# A nanobody against a bacterial OB-fold protein

The target was the nucleic acid binding OB-fold protein (tRNA/helicase-type) from Pseudomonadota: MRAGARGAALAFACAIALAGCDYLPFGYTSIKEITEAPARFKGKEIKLKGKAEGATSLLGFRAFLLRDDTGEIMVVTTGELPASGASVALKGTVKSAMIIGGSSVGLRVEETKRLR

The starting nanobody, numbered sequentially like the target, was: QVKLEESGGGSVQAGGSLRLSCAASGHIDSNLAMGWFRQVPGKEREGVARIRTGDGSTWYADSVRDRFTISQDNAKNTVYLQMNSLKLEDTAIYYCTLGFSMRSFSPNYFLVWGQGTQVTVSS

Predicted starting complex, target first:
């Protein structure tokens, strides 16, 4: 049995698995990480990706929900609102409207750049 | 910037009534929800009532169902919370909120929050 054939198959399978996991965090933050500990992201720009839902314009806000495998979060943008169900990747900063009872409310990502 | 302004809070004896108002600056799209959350000291923040701006459909927490009524005046971008048969446990800071019209009632769906208005119910 040739070891090269097994090694090539394993390497090929690993490369396919890595490529097939486009949602693996190559610098992307999961939504759950943000919603569980939003203070960790103060002053930081992060990358998010997911599927868009519920886009709306709201009295000077343009906003949509972004859902990944771990949760969902509000995104506020000055750019184009994505179609419902569209795949979106973006950079942004984590913000909240206020702290009530020690917890953030109005938690959102303010988009600084649309990547996809 | 959108802002929410609450009014109508205050002190009342148990069994009494109060009406909260919340005015939004500017135009509100039909695909949004306005609502009320409350913070009782020592407890988790809870949703109280919500109304969809487009079709007027409402939701109430079980603890306030049949006692509280949410309504809207779209011409004024204002929602009201009529609070009847008030109980000691209704004492809280009440926050008006504006956000997405979602089926679940999570504070994370509400982008804009007012500063809060105190409601105090005494025996």
């Amino acid at each position: 049995m040739r070891a090269g054939a097994r090694g090539a198959a394993l390497a090929f399978a690993c490369a396919i698995a890595l490529a097939g996991c486009d949602y693996l965090p190559f610098g992307y933050t999961s939504i759950k990480e943000i919603t569980e500990a939003p203070a960790r992201f103060k002053g930081k720009e992060i990358k998010l990706k997911g599927k868009a839902e519920g886009a709306t314009s709201l009295l000077g806000f343009r906003a949509f929900l972004l859902r990944d495998d771990t949760g969902e979060i509000m995104v506020v943008t000055t750019g184009e609102l994505p179609a419902s169900g569209a795949s979106v990747a973006l950079k942004g900063t984590v913000k909240s409207a206020m702290i009530i009872g020690g917890s953030s409310v109005g938690l959102r990502v303010e988009e600084t750049k649309r990547l996809r | 910037q959108v802002k929410l302004e609450e009014s109508g809070g205050g002190s009342v004896q148990a069994g009494g009534s109060l009406r909260l108002s919340c005015a939004a600056s500017g135009h509100i799209d039909s695909n949004l929800a306005m609502g009320w959350f409350r913070q009782v000291p020592g407890k988790e923040r809870e949703g109280v009532a919500r109304i969809r701006t487009g079709d007027g459909s409402t939701w109430y927490a079980d603890s306030v169902r049949d006692r509280f009524t949410i309504s809207q005046d779209n011409a004024k971008n204002t929602v009201y919370l009529q609070m009847n048969s008030l109980k000691l446990e209704d004492t809280a800071i009440y926050y008006c909120t504006l956000g997405f019209s979602m089926r679940s009632f999570s504070p994370n769906y509400f982008l804009v929050w007012g500063q809060g208005t105190q409601v105090t119910v005494s025996s």

All structures here were modeled, and every effect on binding is a prediction rather than a measurement.

## The end of CDR3 and the target's Phe61

The first variant, V112P, replaced a CDR3 valine that grazed the target's Phe61. The swap was predicted to render the binder less sticky, and no reliable pose emerged. Proline restricts the backbone and lacks an amide hydrogen, which may have disturbed the end of the loop.

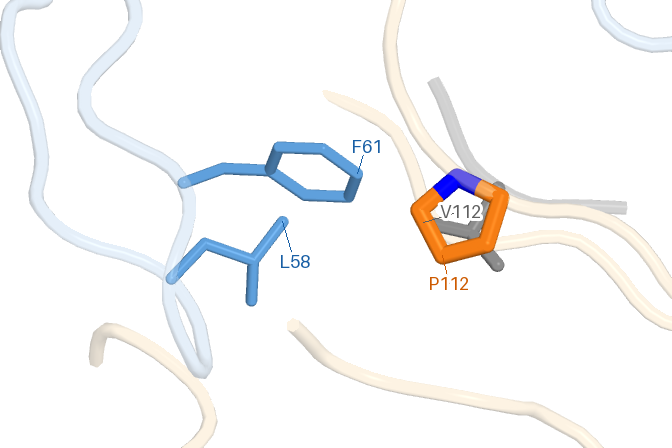
V112P laid onto the earlier pose near Leu58 and Phe61, with the old side chain gray, the new one orange and target residues blue. Only one of the repeated predictions is pictured each time, with dashes for its possible hydrogen bonds; the discussion ignores those that don't recur across predictions.

L111G removed the neighboring side chain, which lay against the target's Phe61, Met74, Val76 and Arg108. Introduced into the starting design, it produced a loss in predicted binding. The complex could not be modeled with confidence, probably because glycine left this largely nonpolar patch uncovered.

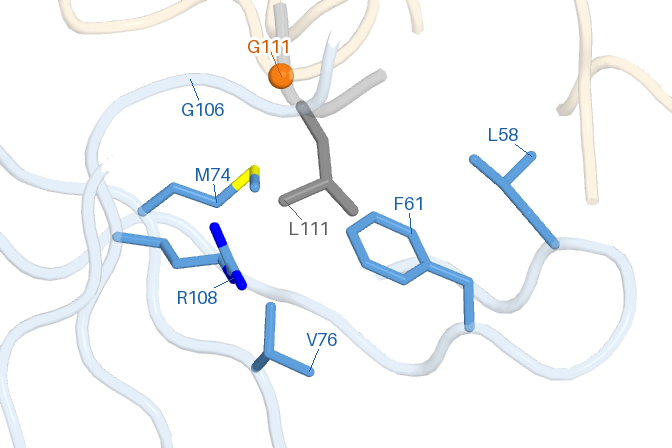
L111G among the target's Phe61, Met74, Val76 and Arg108.

F100Q/N108Q/L111Y changed the same leucine and two other CDR3 residues. Phe100 had rested on the target's Thr56, Ala63, Phe64 and Met74, while Asn108 brushed Met74 and Leu107. The computed verdict for binding was impairment. With no dependable pose, the cost could not be assigned to any one swap.

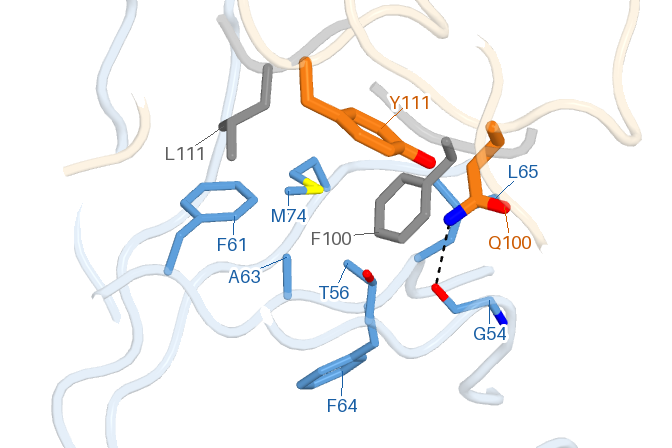
L111Y and F100Q near the target's Thr56, Phe61, Phe64 and Met74.

## CDR1, CDR3 and the edges of the site

G26L/L32S/F100D altered two loops. In CDR1, Gly26 had skimmed the target's Leu59 and Leu32 had leaned on Thr56 and Leu58; in CDR3, Phe100 covered the patch from Thr56 to Met74. Together the swaps rendered the modeled binder stickier, and this variant became the best design so far.

Asp100 formed a hydrogen bond to the target's Thr56, and the binder's Leu98 settled against Leu59. Leu26 and Ser32 made only glancing contacts. A carboxylate is a good partner for a threonine hydroxyl, so the new bond may have offset the lost aromatic packing, although no swap was tested alone.

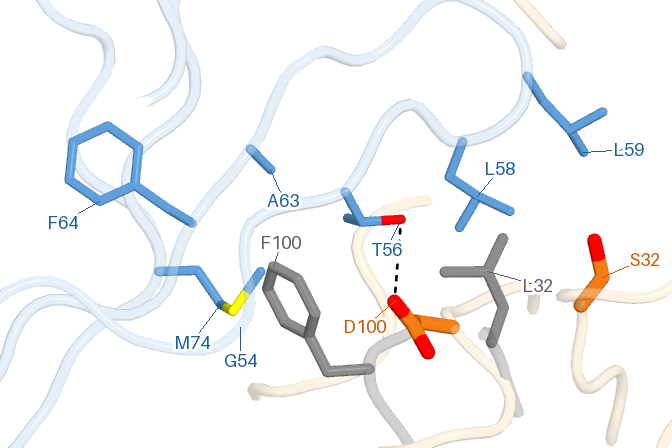
F100D and L32S near the target's Thr56, Leu58, Leu59 and Met74.

In that design, the binder's Asn108 made a hydrogen bond to the backbone of the target's Leu107. Introducing N108Y produced a loss in predicted binding, so the asparagine stayed. Tyrosine packed against Leu107 without keeping the bond, and its ring may have been too bulky for a position beside a target loop.

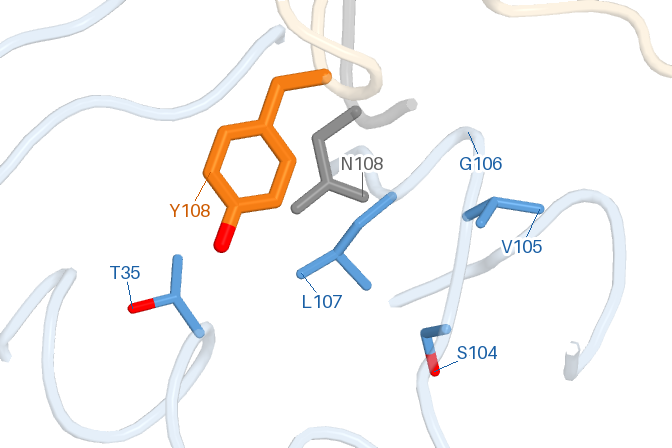
N108Y beside the target's Val105, Gly106 and Leu107.

L26Y/I28K/G99K replaced residues on the fringe of the interface: Leu26 and Ile28 of CDR1 lightly touched the target's Leu59, and Gly99 of CDR3 lightly touched Leu58. The computed verdict was severe impairment, with no credible pose. Lysines would be poor neighbors for these leucines, and position 99 may have had little room, but these effects were not separated.

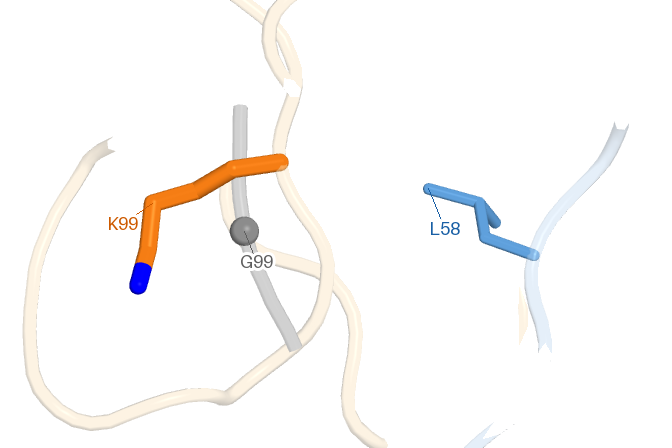
G99K next to the target's Leu58.

S32D/N108E/Y109L changed the serine that grazed the target's Leu58 and Leu59, the asparagine bonded to Leu107, and CDR3's Tyr109, which hydrogen-bonded to Glu72 and lay on Met74. The combination was predicted to render the binder far less sticky. No pose was well defined. Leucine could not have kept the bond to Glu72, and the added acids may also have been unwelcome near a largely nonpolar surface.

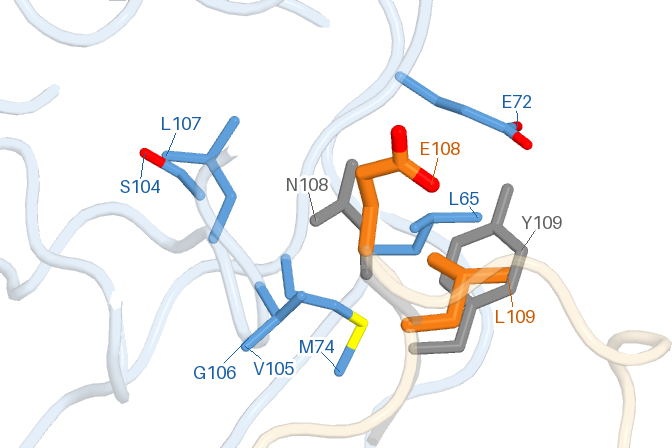
N108E and Y109L near the target's Glu72, Met74 and Leu107.

S32I/R103M/Y109H revisited Ser32 and Tyr109 and also replaced CDR3's Arg103, which hydrogen-bonded to the backbone of the target's Gly54. Introduced into the best design so far, it produced a large loss in predicted binding and left the pose uncertain. Methionine cannot donate arginine's hydrogen bond, and histidine has a shorter reach than tyrosine, so either could have contributed.

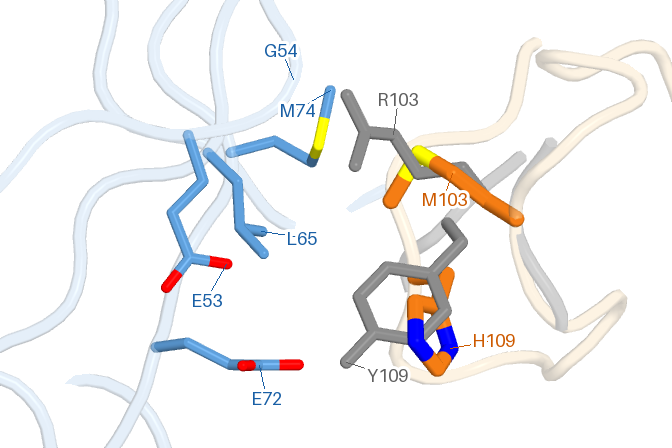
R103M and Y109H laid onto the earlier pose near the target's Gly54, Glu72 and Met74.

## CDR3 beside the target's Val105 to Arg108

L111M was a conservative swap of the leucine that lay against the target's Phe61, Met74 and Arg108. The computed verdict for binding was impairment. Methionine kept Phe61 and Arg108 but lost Met74, while the binder's Ile28 came to rest on Leu59. Nonpolar character alone seemed insufficient here, and leucine's branched shape probably fitted better.

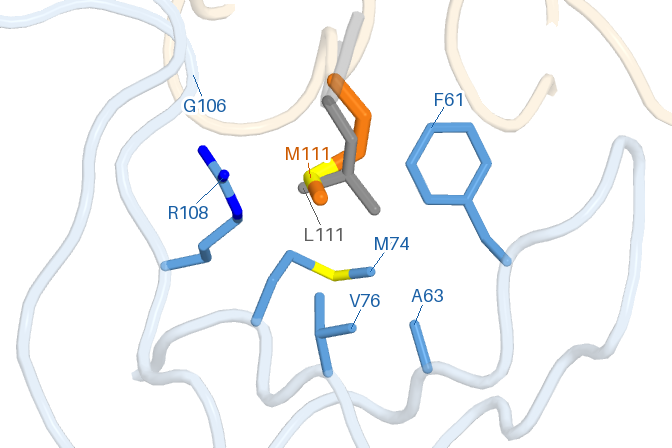
L111M among the target's Phe61, Met74, Val76 and Arg108.

N108T exchanged the asparagine bonded to the backbone of the target's Leu107 for a compact, branched residue. It was predicted to render the binder stickier and was carried forward. Threonine only brushed Met74 and Leu107, but the binder's Leu111 gained packing against Gly106. The hydrogen bond was thus dispensable, which suggested that the earlier tyrosine had suffered from its size and that threonine let the loop sit more snugly.

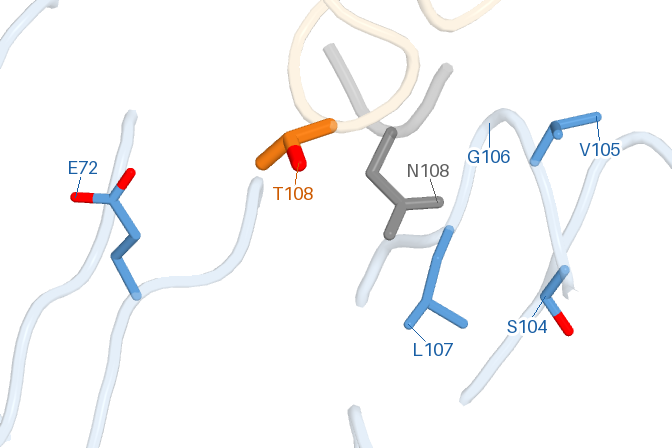
N108T near the target's Val105, Gly106 and Leu107.

P107I replaced the CDR3 proline that rested on the target's Val105. Introduced into the new best design, it produced a large loss in predicted binding. Isoleucine scarcely reached Val105, and the binder's Leu111 lost its contact with Gly106. The binder's Arg103 also left the backbone of Gly54 for a salt bridge with the target's Glu53, close to the like charge of Arg67. Changes this widespread suggested that the proline ring had held the loop in shape.

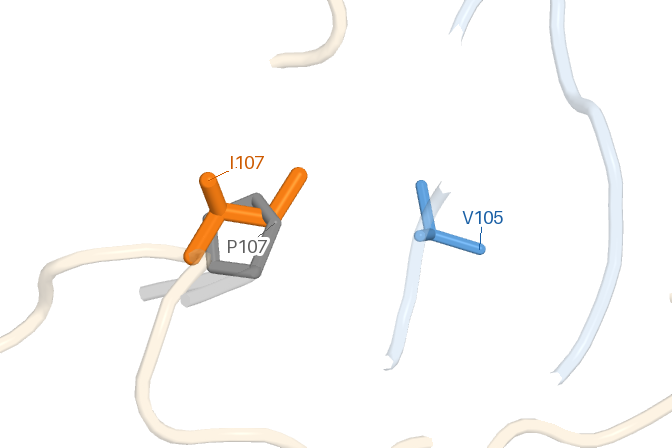
P107I against the target's Val105.

L111F enlarged the leucine, which now sat on the target's Met74, Gly106 and Arg108. The computed verdict was severe impairment, and the binder could not be placed reliably. A rigid aromatic ring was probably too large for a space that leucine already filled.

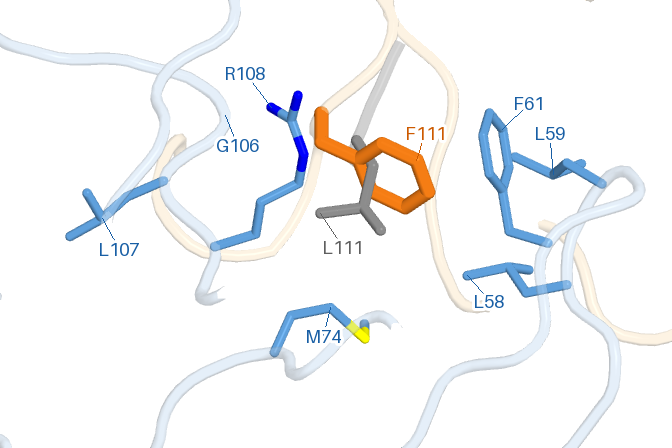
L111F among the target's Phe61, Met74, Gly106 and Arg108.

## The surfaces around the target's Leu58, Glu72 and Met74

L26D/S32N/R103Y changed two CDR1 residues in light contact with the target's Leu58 or Leu59, along with the arginine that bonded to the backbone of Gly54 and packed against Gly54 and Met74. The swaps were predicted to render the binder much less sticky. Asp26 made no lasting contact, and Asn32 remained marginal. Tyr103 lay on Leu65 and Met74 without the backbone bond, and the binder's Leu111 lost Gly106. Losing the arginine's anchor was a plausible cause, though it was not isolated.

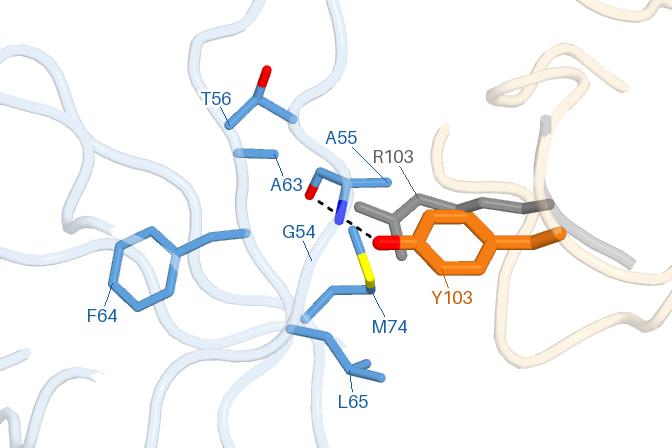
R103Y near the target's Gly54, Leu65 and Met74.

N31Y replaced a CDR1 asparagine that just reached the target's Leu58. Introduced into the best design so far, it produced a gain in predicted binding and was kept. Tyrosine also touched Leu58 only lightly, so the contacts did not explain the improvement.

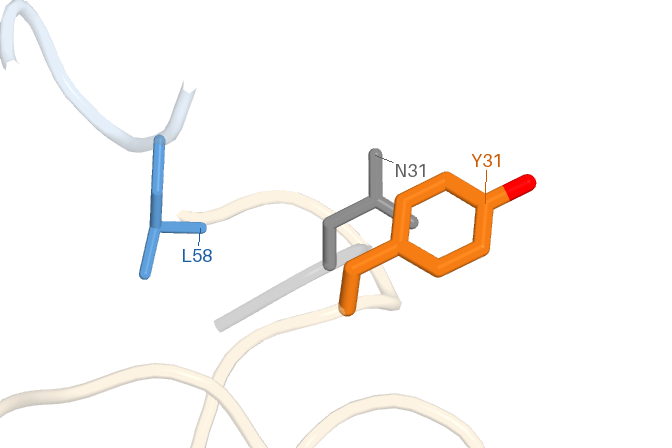
N31Y beside the target's Leu58.

Y109F removed only the hydroxyl from the binder's Tyr109, which packed against the target's Leu65 and Glu72 and hydrogen-bonded to the latter. The computed verdict was severe impairment. Phenylalanine still lay on Leu65 and also met Met74, but it no longer engaged Glu72. So large a cost from so small a change pointed to the bond between hydroxyl and carboxylate as a key interaction.

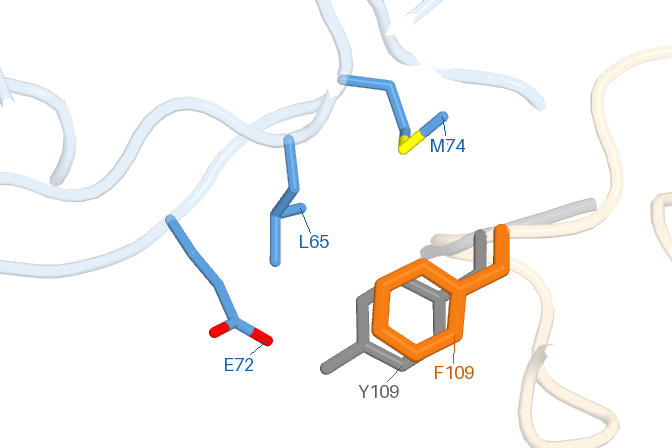
Y109F near the target's Leu65, Glu72 and Met74.

D29S removed a negative charge from CDR1, where Asp29 skimmed the target's Leu58 and Leu59. The swap rendered the modeled binder less sticky. Serine made the same faint contacts, leaving the cause unclear; the aspartate may have helped to shape its own loop.

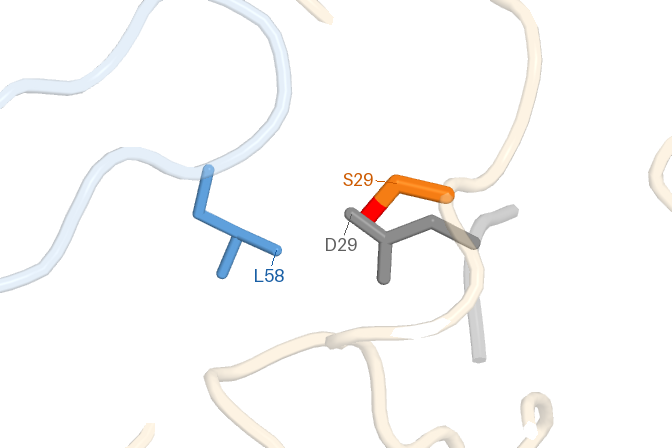
D29S near the target's Leu58.

L111R put a charged residue in place of the leucine seated on the target's Met74, Gly106 and Arg108. Introduced into the best design so far, it produced a large loss in predicted binding, with no trustworthy pose. The long, positive side chain probably suited neither the confined nonpolar space nor the like charge of Arg108.

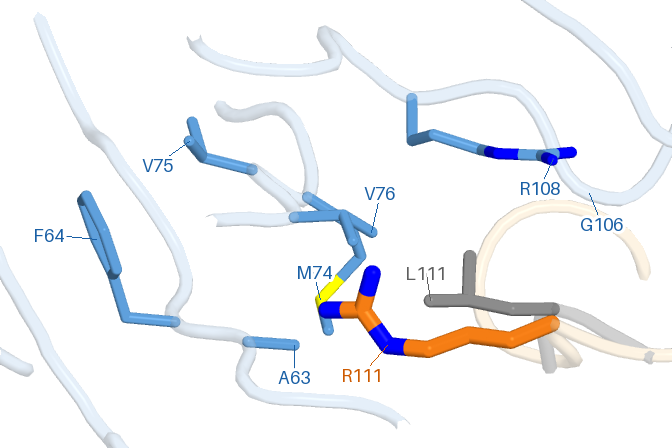
L111R laid onto the earlier pose near the target's Met74, Val76, Gly106 and Arg108.

S32N, tried alone this time, enlarged the CDR1 serine that grazed the target's Leu58 and Leu59. The computed verdict for binding was impairment. Asparagine packed against Leu59, and the binder's Leu98 gained contact with Leu58. The extra contact therefore did not help, perhaps because it pressed a polar amide against a nonpolar side chain.

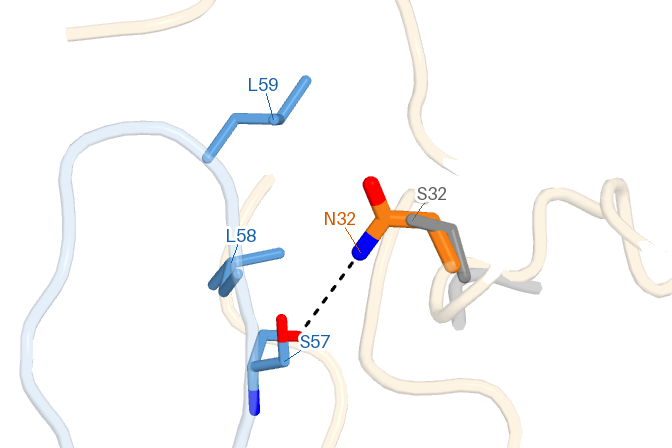
S32N near the target's Ser57, Leu58 and Leu59.

Y109I replaced the tyrosine that lay on the target's Leu65 and bonded to Glu72. It was predicted to render the binder far less sticky, and no convincing pose remained. Isoleucine offered neither the ring nor the hydroxyl, so the result agreed with the phenylalanine variant in suggesting a need for the bond to Glu72.

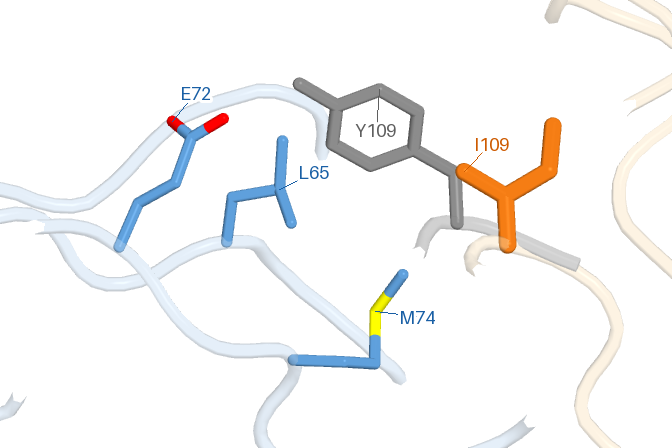
Y109I near the target's Leu65, Glu72 and Met74.

## The interface as a whole

The best design overall carried G26L/N31Y/L32S/F100D/N108T. It was predicted to bind far better than the starting nanobody, and its interface was modeled with confidence.

Its sequence was: QVKLEESGGGSVQAGGSLRLSCAASLHIDSYSAMGWFRQVPGKEREGVARIRTGDGSTWYADSVRDRFTISQDNAKNTVYLQMNSLKLEDTAIYYCTLGDSMRSFSPTYFLVWGQGTQVTVSS

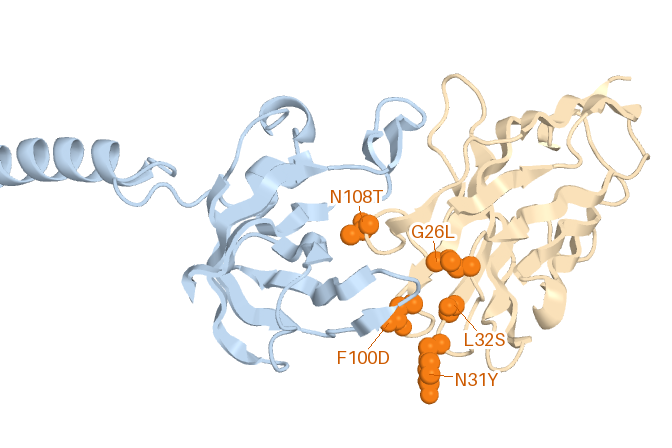
The final complex, with the target pale blue, the binder pale orange and the side chains that differ from the start as orange spheres.

The predictions favored a binder whose CDR3 combined close nonpolar packing with well-placed hydrogen bonds. The clearest preferences were for Tyr109, with its hydroxyl on the target's Glu72; for Pro107, which lay on Val105 and made a backbone hydrogen bond with Gly106; and for Leu111, which fitted against Met74, Gly106 and Arg108 better than any smaller, larger, more flexible or charged replacement tried. Asp100 bonded to the target's Thr56 and Arg103 to the backbone of Gly54, although both positions were varied only alongside other swaps.

Around this core, the binder's Leu98 and Val112 covered the target's Leu59 and Phe61. Framework residues Gln39, Arg45, Tyr95 and Trp113, never varied, packed against the nonpolar surface of Ala97, Met98, Ile100 and Val105. The models preferred compact threonine at binder position 108 and, in CDR1, Asp29, Tyr31 and a small serine at 32.

They argued against removing the hydroxyl of Tyr109, replacing Pro107, putting bulk at 108, bulk or positive charge at 111, or proline at 112. Nor did they reward new contacts as such, since several variants gained packing and were still predicted to bind less well.